# Side-chain swaps in a minibinder against a tautomerase family protein

An isoleucine near the end of a helix, with both its side chain and its backbone within a binder's reach, marked this site on a tautomerase family protein from Gammaproteobacteria. Around it lay leucines, a threonine-bearing loop and several charged residues.

Target sequence: MPNLTFYISENHSDKFKKLGDFTHKCSALCCEILGAEPKNVHIIFVDVKPGCGQPVYAELFYRLTTLRTHEVMENFMRELDFATQQASGLMPRIRCFGSPAEHLFARN

Starting minibinder, 88 residues: MSEEESRRIFKEILRRILGGLIEAGLLKLSEEVLRLAESDDRKSEEELAKAVERLLKKNGFSEEEIKFVLKNLRFQVKDERRRAAAAQ

Predicted complex (target, then binder):
């Protein structure tokens, strides 16, 4: 954790031309803004059939820590929004879900 | 970008970060905080960063927590300056 997932409408998947570069940028945002260790950042892209809503949905699951304050998370969302628009030209829906460490159980 | 605009951006980000720590209950508003947030400060960025470090040490932040805050400050200033330059 952090676990960042992009759900991308299959009708717009061609808008992300350089996923490698975009992945590196998103990983940097997790490390620089959230203070994540690079080995703990997990980023996936999922092509989906659109139902309704924005063609790109970004979902973050992250561990609550003392310094991951409201201001830090607002800054992360702002930077992710900018990076996503730069990479794709699409405005993402962004939602971040934080969990206390005692509520997280992990293997591997 | 002018030196004035660059400095204004630094002070704006510094105020944002200190305000965020106060909102979270991690830092108390004080005369020292107010002096750091004042726009008429002639200190260099490095001097301001060291003053932030000293403030946070006084307020019980660990070395790792101070590194986190300073890393965020530098990153946000860099990104905001990049945006301001692109808008010109």
């Amino acid at each position: 954790m952090p676990n960042l997932t992009f759900y991308i409408s299959e009708n717009h998947s061609d808008k992300f031309k350089k996923l490698g570069d975009f992945t590196h940028k998103c990983s940097a945002l997790c490390c620089e803004i959230l203070g994540a260790e690079p080995k703990n950042v997990h980023i996936i892209f999922v092509d989906v059939k659109p139902g309704c809503g924005q063609p790109v949905y970004a979902e973050l699951f992250y561990r609550l820590t003392t310094l991951r304050t409201h201001e830090v998370m607002e800054n992360f969302m702002r930077e992710l929004d900018f990076a996503t628009q730069q990479a794709s030209g699409l405005m993402p829906r962004i939602r971040c879900f934080g969990s206390p460490a005692e509520h997280l159980f992990a293997r591997n | 970008m002018s030196e004035e605009e660059s400095r204004r951006i630094f002070k704006e980000i510094l105020r944002r970060i200190l305000g965020g720590l106060i909102e979270a209950g991690l830092l108390k508003l004080s005369e020292e905080v107010l002096r750091l947030a004042e726009s008429d400060d002639r200190k260099s960025e490095e001097e301001l960063a060291k003053a932030v470090e000293r403030l946070l040490k006084k307020n019980g932040f660990s070395e790792e927590e101070i590194k986190f805050v300073l890393k965020n400050l530098r990153f946000q200033v860099k990104d905001e300056r990049r945006r301001a330059a692109a808008a010109q």

All structures and outcomes here were computed, so "better" and "poorer" describe modelled interfaces that no experiment has tested.

## Glu65Arg

Glu65Arg made the starting design a far poorer predicted binder. Glu65, in the binder's fourth helix, had rested against target Leu67. The arginine mutant could not be placed reliably on the target, leaving no new contacts to explain the loss.

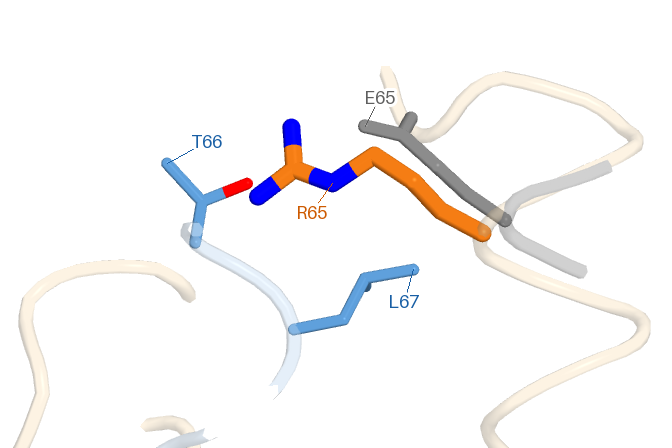
Glu65Arg beside target Thr66 and Leu67, with the old side chain gray, the new one orange and target residues blue. In every panel, a dashed line is a polar contact in that particular model; the text follows the consensus of the predictions, so the two can differ.

## Phe75Ala

The Phe75Ala mutant was a poorer predicted binder than the start. From helix 4, the phenylalanine had covered target Leu29, Glu32 and Ile33, whereas alanine only grazed Glu32. Binder Phe68 also lost touch with target Val72, and binder Asn72 lost its hydrogen bond to the backbone of target Glu32. The ring probably both buried nonpolar surface and helped seat the helix.

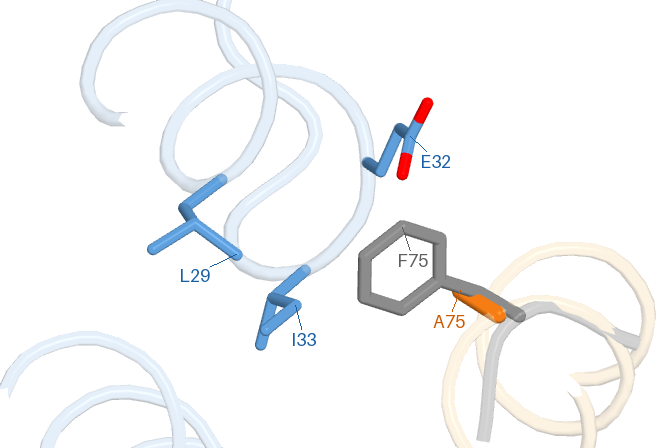
Phe75Ala with target Leu29, Glu32 and Ile33.

## Leu26Lys

With Leu26Lys, the design became a much poorer predicted binder. Leu26, in a binder loop, had leaned on target Thr66, and the mutant had no dependable bound position. Lysine may have been costly because its charge prefers water to a partly buried contact.

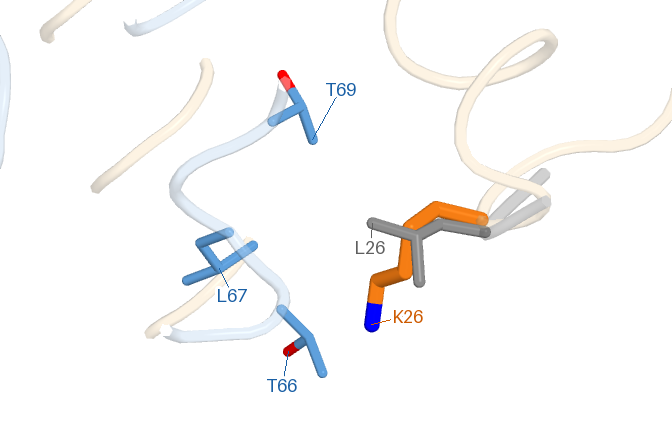
Leu26Lys near target Thr66, Leu67 and Thr69.

## Gln76Arg

Gln76Arg gave a better predicted binder and was carried forward as the best design so far. Glutamine, in helix 4, had lain against target Asn75. Arginine kept that contact and added a salt bridge to target Glu71, a pairing suited to its long reach and positive charge.

That gain apparently outweighed losses elsewhere. Binder Arg16 stopped touching target Glu71, binder Asp79 no longer pressed against target Glu79, and binder Asn72 gave up its hydrogen bond to the backbone of target Glu32.

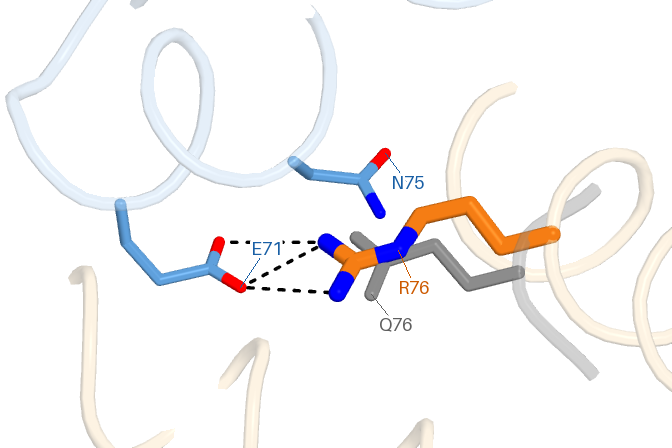
Gln76Arg with target Glu71 and Asn75.

## Arg8Lys

Added to the Gln76Arg design, Arg8Lys left an about equally good predicted binder and was not kept. Neither side chain at this helix 1 position made lasting contact with the target, and the swap preserved the positive charge.

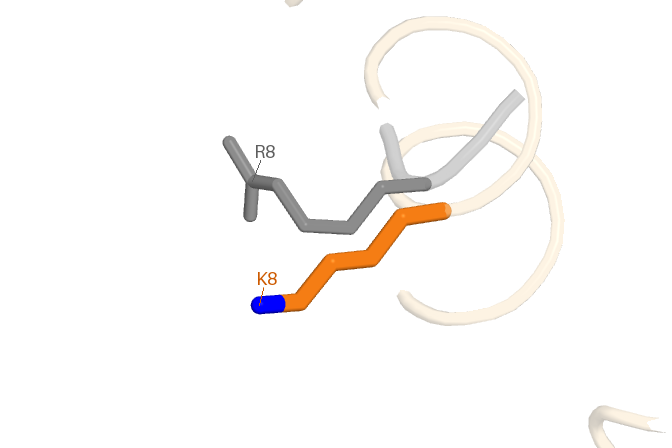
Arg8Lys, with no target residue near enough to draw.

## Arg35Glu

The Arg35Glu mutant was comparable, as a predicted binder, to the best design so far, and was set aside. The swap reversed a charge in helix 2, but neither residue engaged the target steadily, which probably explained the tolerance.

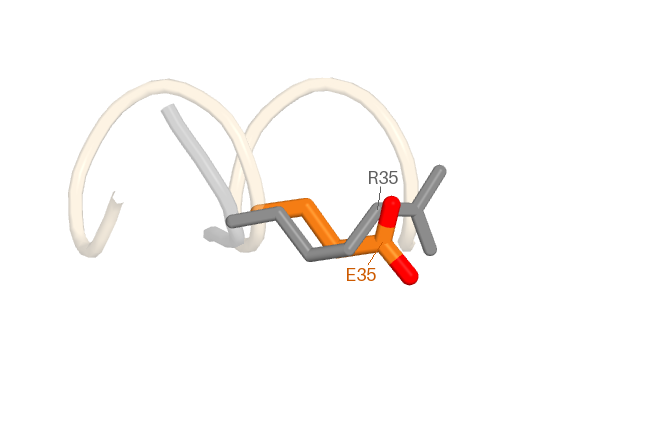
Arg35Glu, with no target residue in drawing range.

## Glu65Ile

A far poorer predicted binder came from Glu65Ile. Isoleucine might have seemed a natural partner for target Leu67, which the glutamate had touched, yet no trustworthy complex emerged. Since a positive and a nonpolar replacement had both failed, something particular to glutamate, perhaps its charge, seemed to matter. The contact with Leu67 did not reveal what.

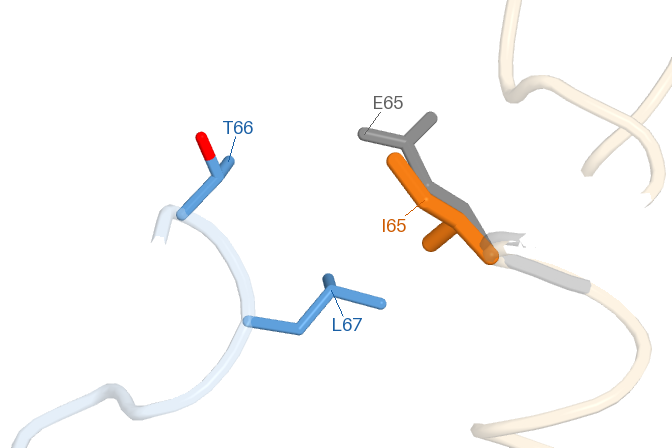
Glu65Ile laid onto the earlier design's pose, with target Thr66 and Leu67.

## Asn72Arg

Asn72Arg produced a much poorer predicted binder than the best design so far. This helix 4 asparagine had hydrogen-bonded to the backbone of target Ile33, while the mutant's placement was uncertain. A short amide can bond to a backbone at close quarters, and arginine was plausibly too long for that space.

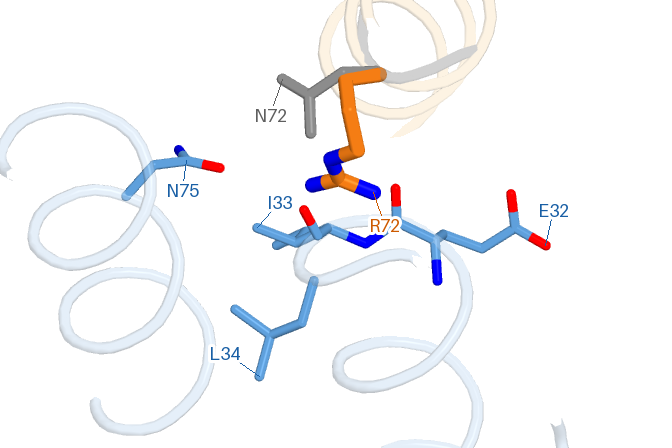
Asn72Arg overlaid on the earlier design's pose, with target Glu32, Ile33, Leu34 and Asn75.

## Phe68Tyr

Although it added only a hydroxyl, Phe68Tyr yielded a far poorer predicted binder. The phenylalanine, in helix 4, had nestled against target Leu34, Gly35 and Leu67. With tyrosine, the binder found no convincing position. That largely nonpolar patch may have offered the hydroxyl neither room nor a hydrogen-bond partner.

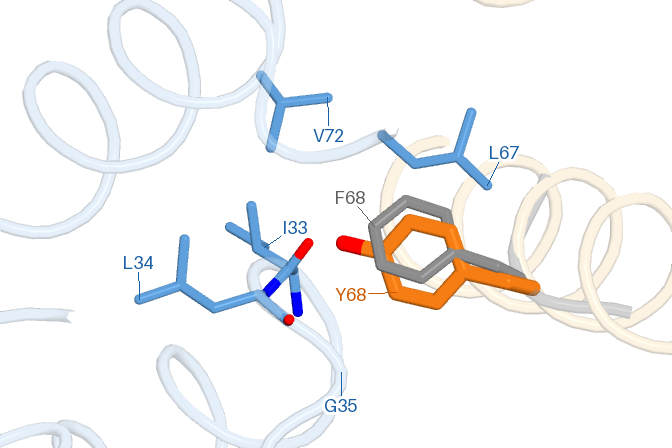
Phe68Tyr laid onto the earlier design's pose, with target Ile33, Leu34, Gly35, Leu67 and Val72.

## Asn72Tyr

The Asn72Tyr mutant was a much poorer predicted binder. In place of asparagine's hydrogen bond to the backbone of target Ile33, tyrosine lay against target Ile33, Glu71 and Val72 and hydrogen-bonded to Glu71. Binder Val69 also met target Leu67, and binder Glu80 was no longer close to the like charge of target Glu79.

These changes looked helpful but did not compensate. Together with the arginine result, this suggested that the position needed a compact residue able to bond to the target's backbone.

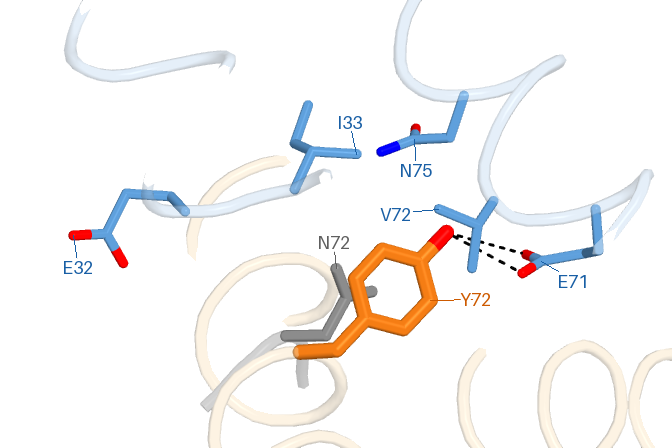
Asn72Tyr with target Glu32, Ile33, Glu71, Val72 and Asn75.

## Ile17Met

Ile17Met resulted in a poorer predicted binder. Both side chains, in helix 1, only brushed target Glu71, so the contacts did not account for the drop. Exchanging a branched residue for a flexible one may have disturbed the binder's own packing.

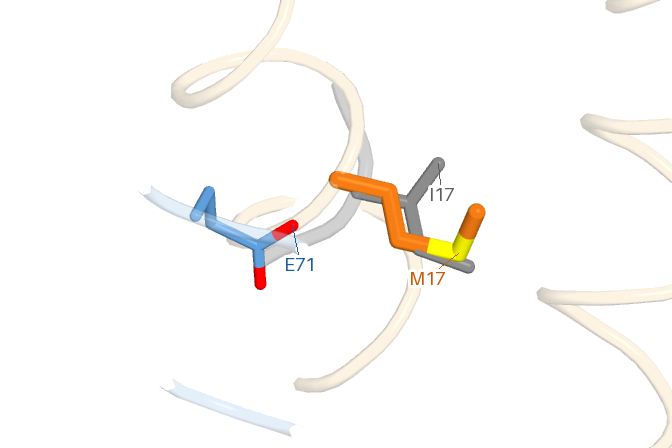
Ile17Met near target Glu71.

## Leu26Asn

Leu26Asn left the design a far poorer predicted binder. The loop leucine had sat against target Thr66, and with asparagine the complex could not be modelled with confidence. Asparagine is neutral and close to leucine in size, so lost hydrophobic character was a likelier common cause for this and the lysine result than charge alone.

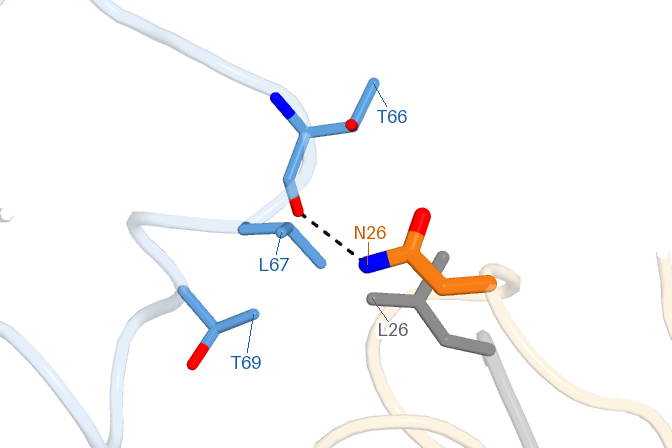
Leu26Asn near target Thr66, Leu67 and Thr69.

## Leu21Ile

Leu21Ile, a swap between isomers, gave a much poorer predicted binder. Leucine, in helix 1, had made glancing contact with target Leu67, and isoleucine made none that persisted. So small a change hardly explained so large a loss. Branching nearer the backbone might have altered how the binder's helices fitted together.

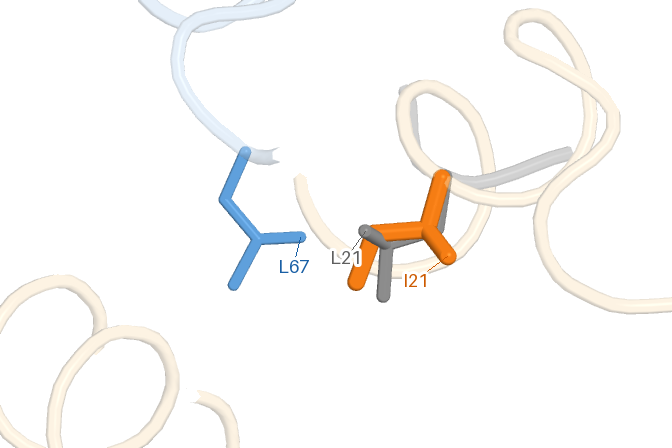
Leu21Ile near target Leu67.

## Asp79Gln

The Asp79Gln mutant was a better predicted binder, and the swap joined Gln76Arg in the best design so far. The helix 4 aspartate had formed a salt bridge with target Lys25 but also sat near the negative charge of target Glu79. Glutamine hydrogen-bonded to that lysine and rested against that glutamate, while binder Asn72 regained its bond to the backbone of target Glu32. A neutral amide probably suited this spot between opposite charges by keeping a polar contact without the repulsion.

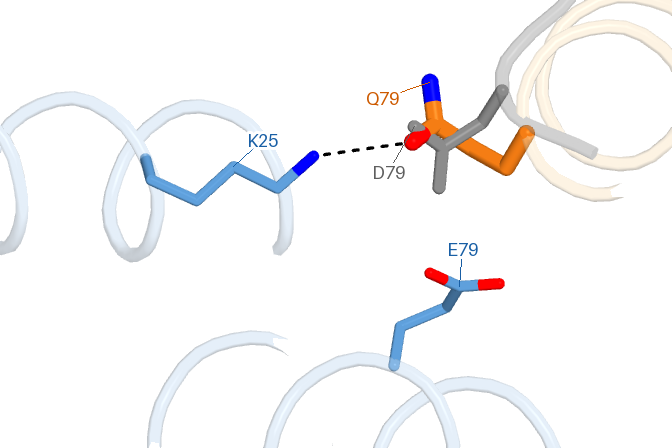
Asp79Gln with target Lys25 and Glu79.

## Lys71Ala

Lys71Ala turned the Gln76Arg + Asp79Gln design into a poorer predicted binder. The helix 4 lysine had lain along target Glu32, whereas alanine had no steady contact with the target. The lost packing was the likely cause, perhaps along with a general attraction between opposite charges.

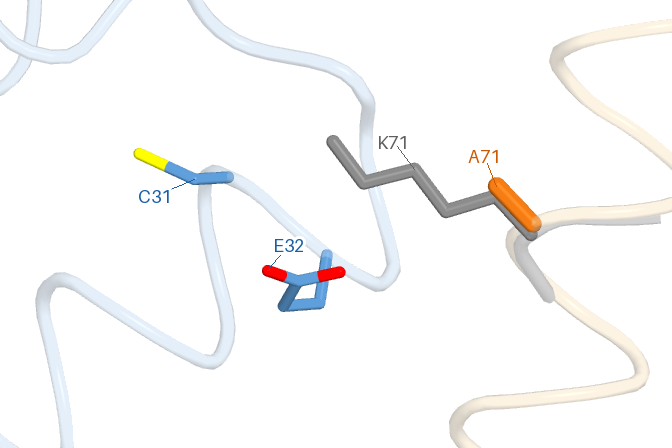
Lys71Ala with target Cys31 and Glu32.

## Arg83Glu

Reversing a charge with Arg83Glu made a far poorer predicted binder. Arginine, late in helix 4, had formed a salt bridge with target Glu79 while lying near the like charge of target Arg78. Glutamate did the converse, pairing with Arg78 and sitting close to Glu79. Both touched target Phe82.

The trade looked even, but binder Gln79 lost its hydrogen bond to target Lys25, and binder Asn72 lost its bond to the backbone of target Glu32. The new pairing may have shifted the helix.

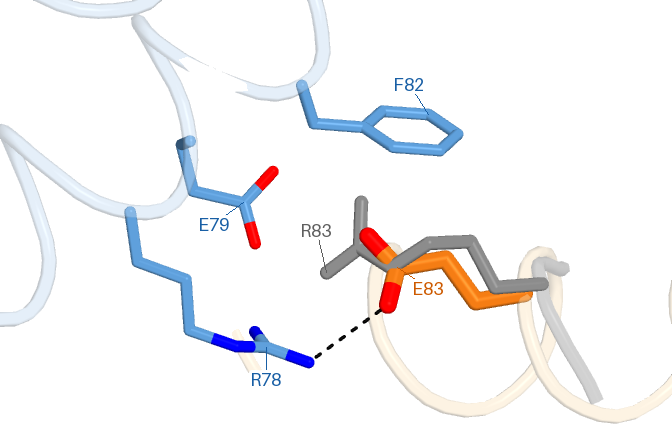
Arg83Glu with target Arg78, Glu79 and Phe82.

## Gln76Arg + Asp79Gln

The best design overall carried Gln76Arg + Asp79Gln. It was a far better predicted binder than the start, with a confidently modelled interface. In that model, binder Arg76 also hydrogen-bonded to target Asn75, and binder Glu80 formed a salt bridge with target Arg78.

Final sequence: MSEEESRRIFKEILRRILGGLIEAGLLKLSEEVLRLAESDDRKSEEELAKAVERLLKKNGFSEEEIKFVLKNLRFRVKQERRRAAAAQ

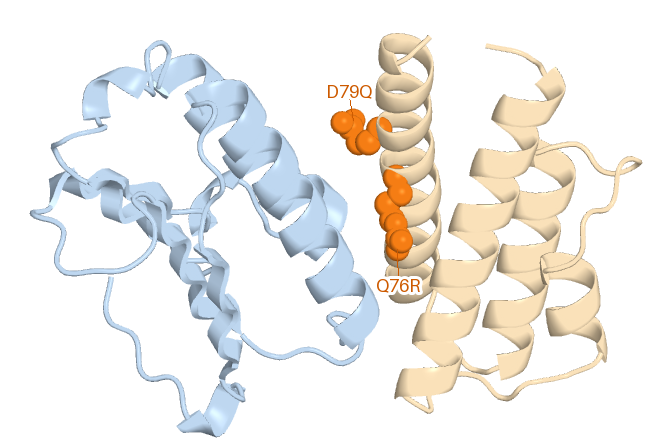
The whole final complex, with the target pale blue, the binder pale orange and the side chains changed by Gln76Arg + Asp79Gln as orange spheres.

## What the target wanted from a binder

The predictions favored an interface carried by the binder's fourth helix. Phe68 and Phe75 covered the largely nonpolar surface around target Leu29, Ile33, Leu34 and Leu67, and between them the binder's short Asn72 bonded to the target's backbone. Among the charged surroundings, the models preferred binder Lys71 beside target Glu32, Arg76 paired with target Glu71, Arg83 paired with target Glu79, and a neutral Gln79 between target Lys25 and Glu79. They also favored keeping the binder's hydrophobic Leu26 and, for less clear reasons, its Glu65, Leu21 and Ile17.

The binder swaps to avoid, by these predictions, were bulky residues at 72, a ring hydroxyl at 68, alanine at 71 or 75, polar residues at 26 and an acid at 83. The swaps at 8 and 35, away from the interface, made little difference, whereas even conservative ones at the lightly touching positions 17 and 21 gave poorer predicted binders.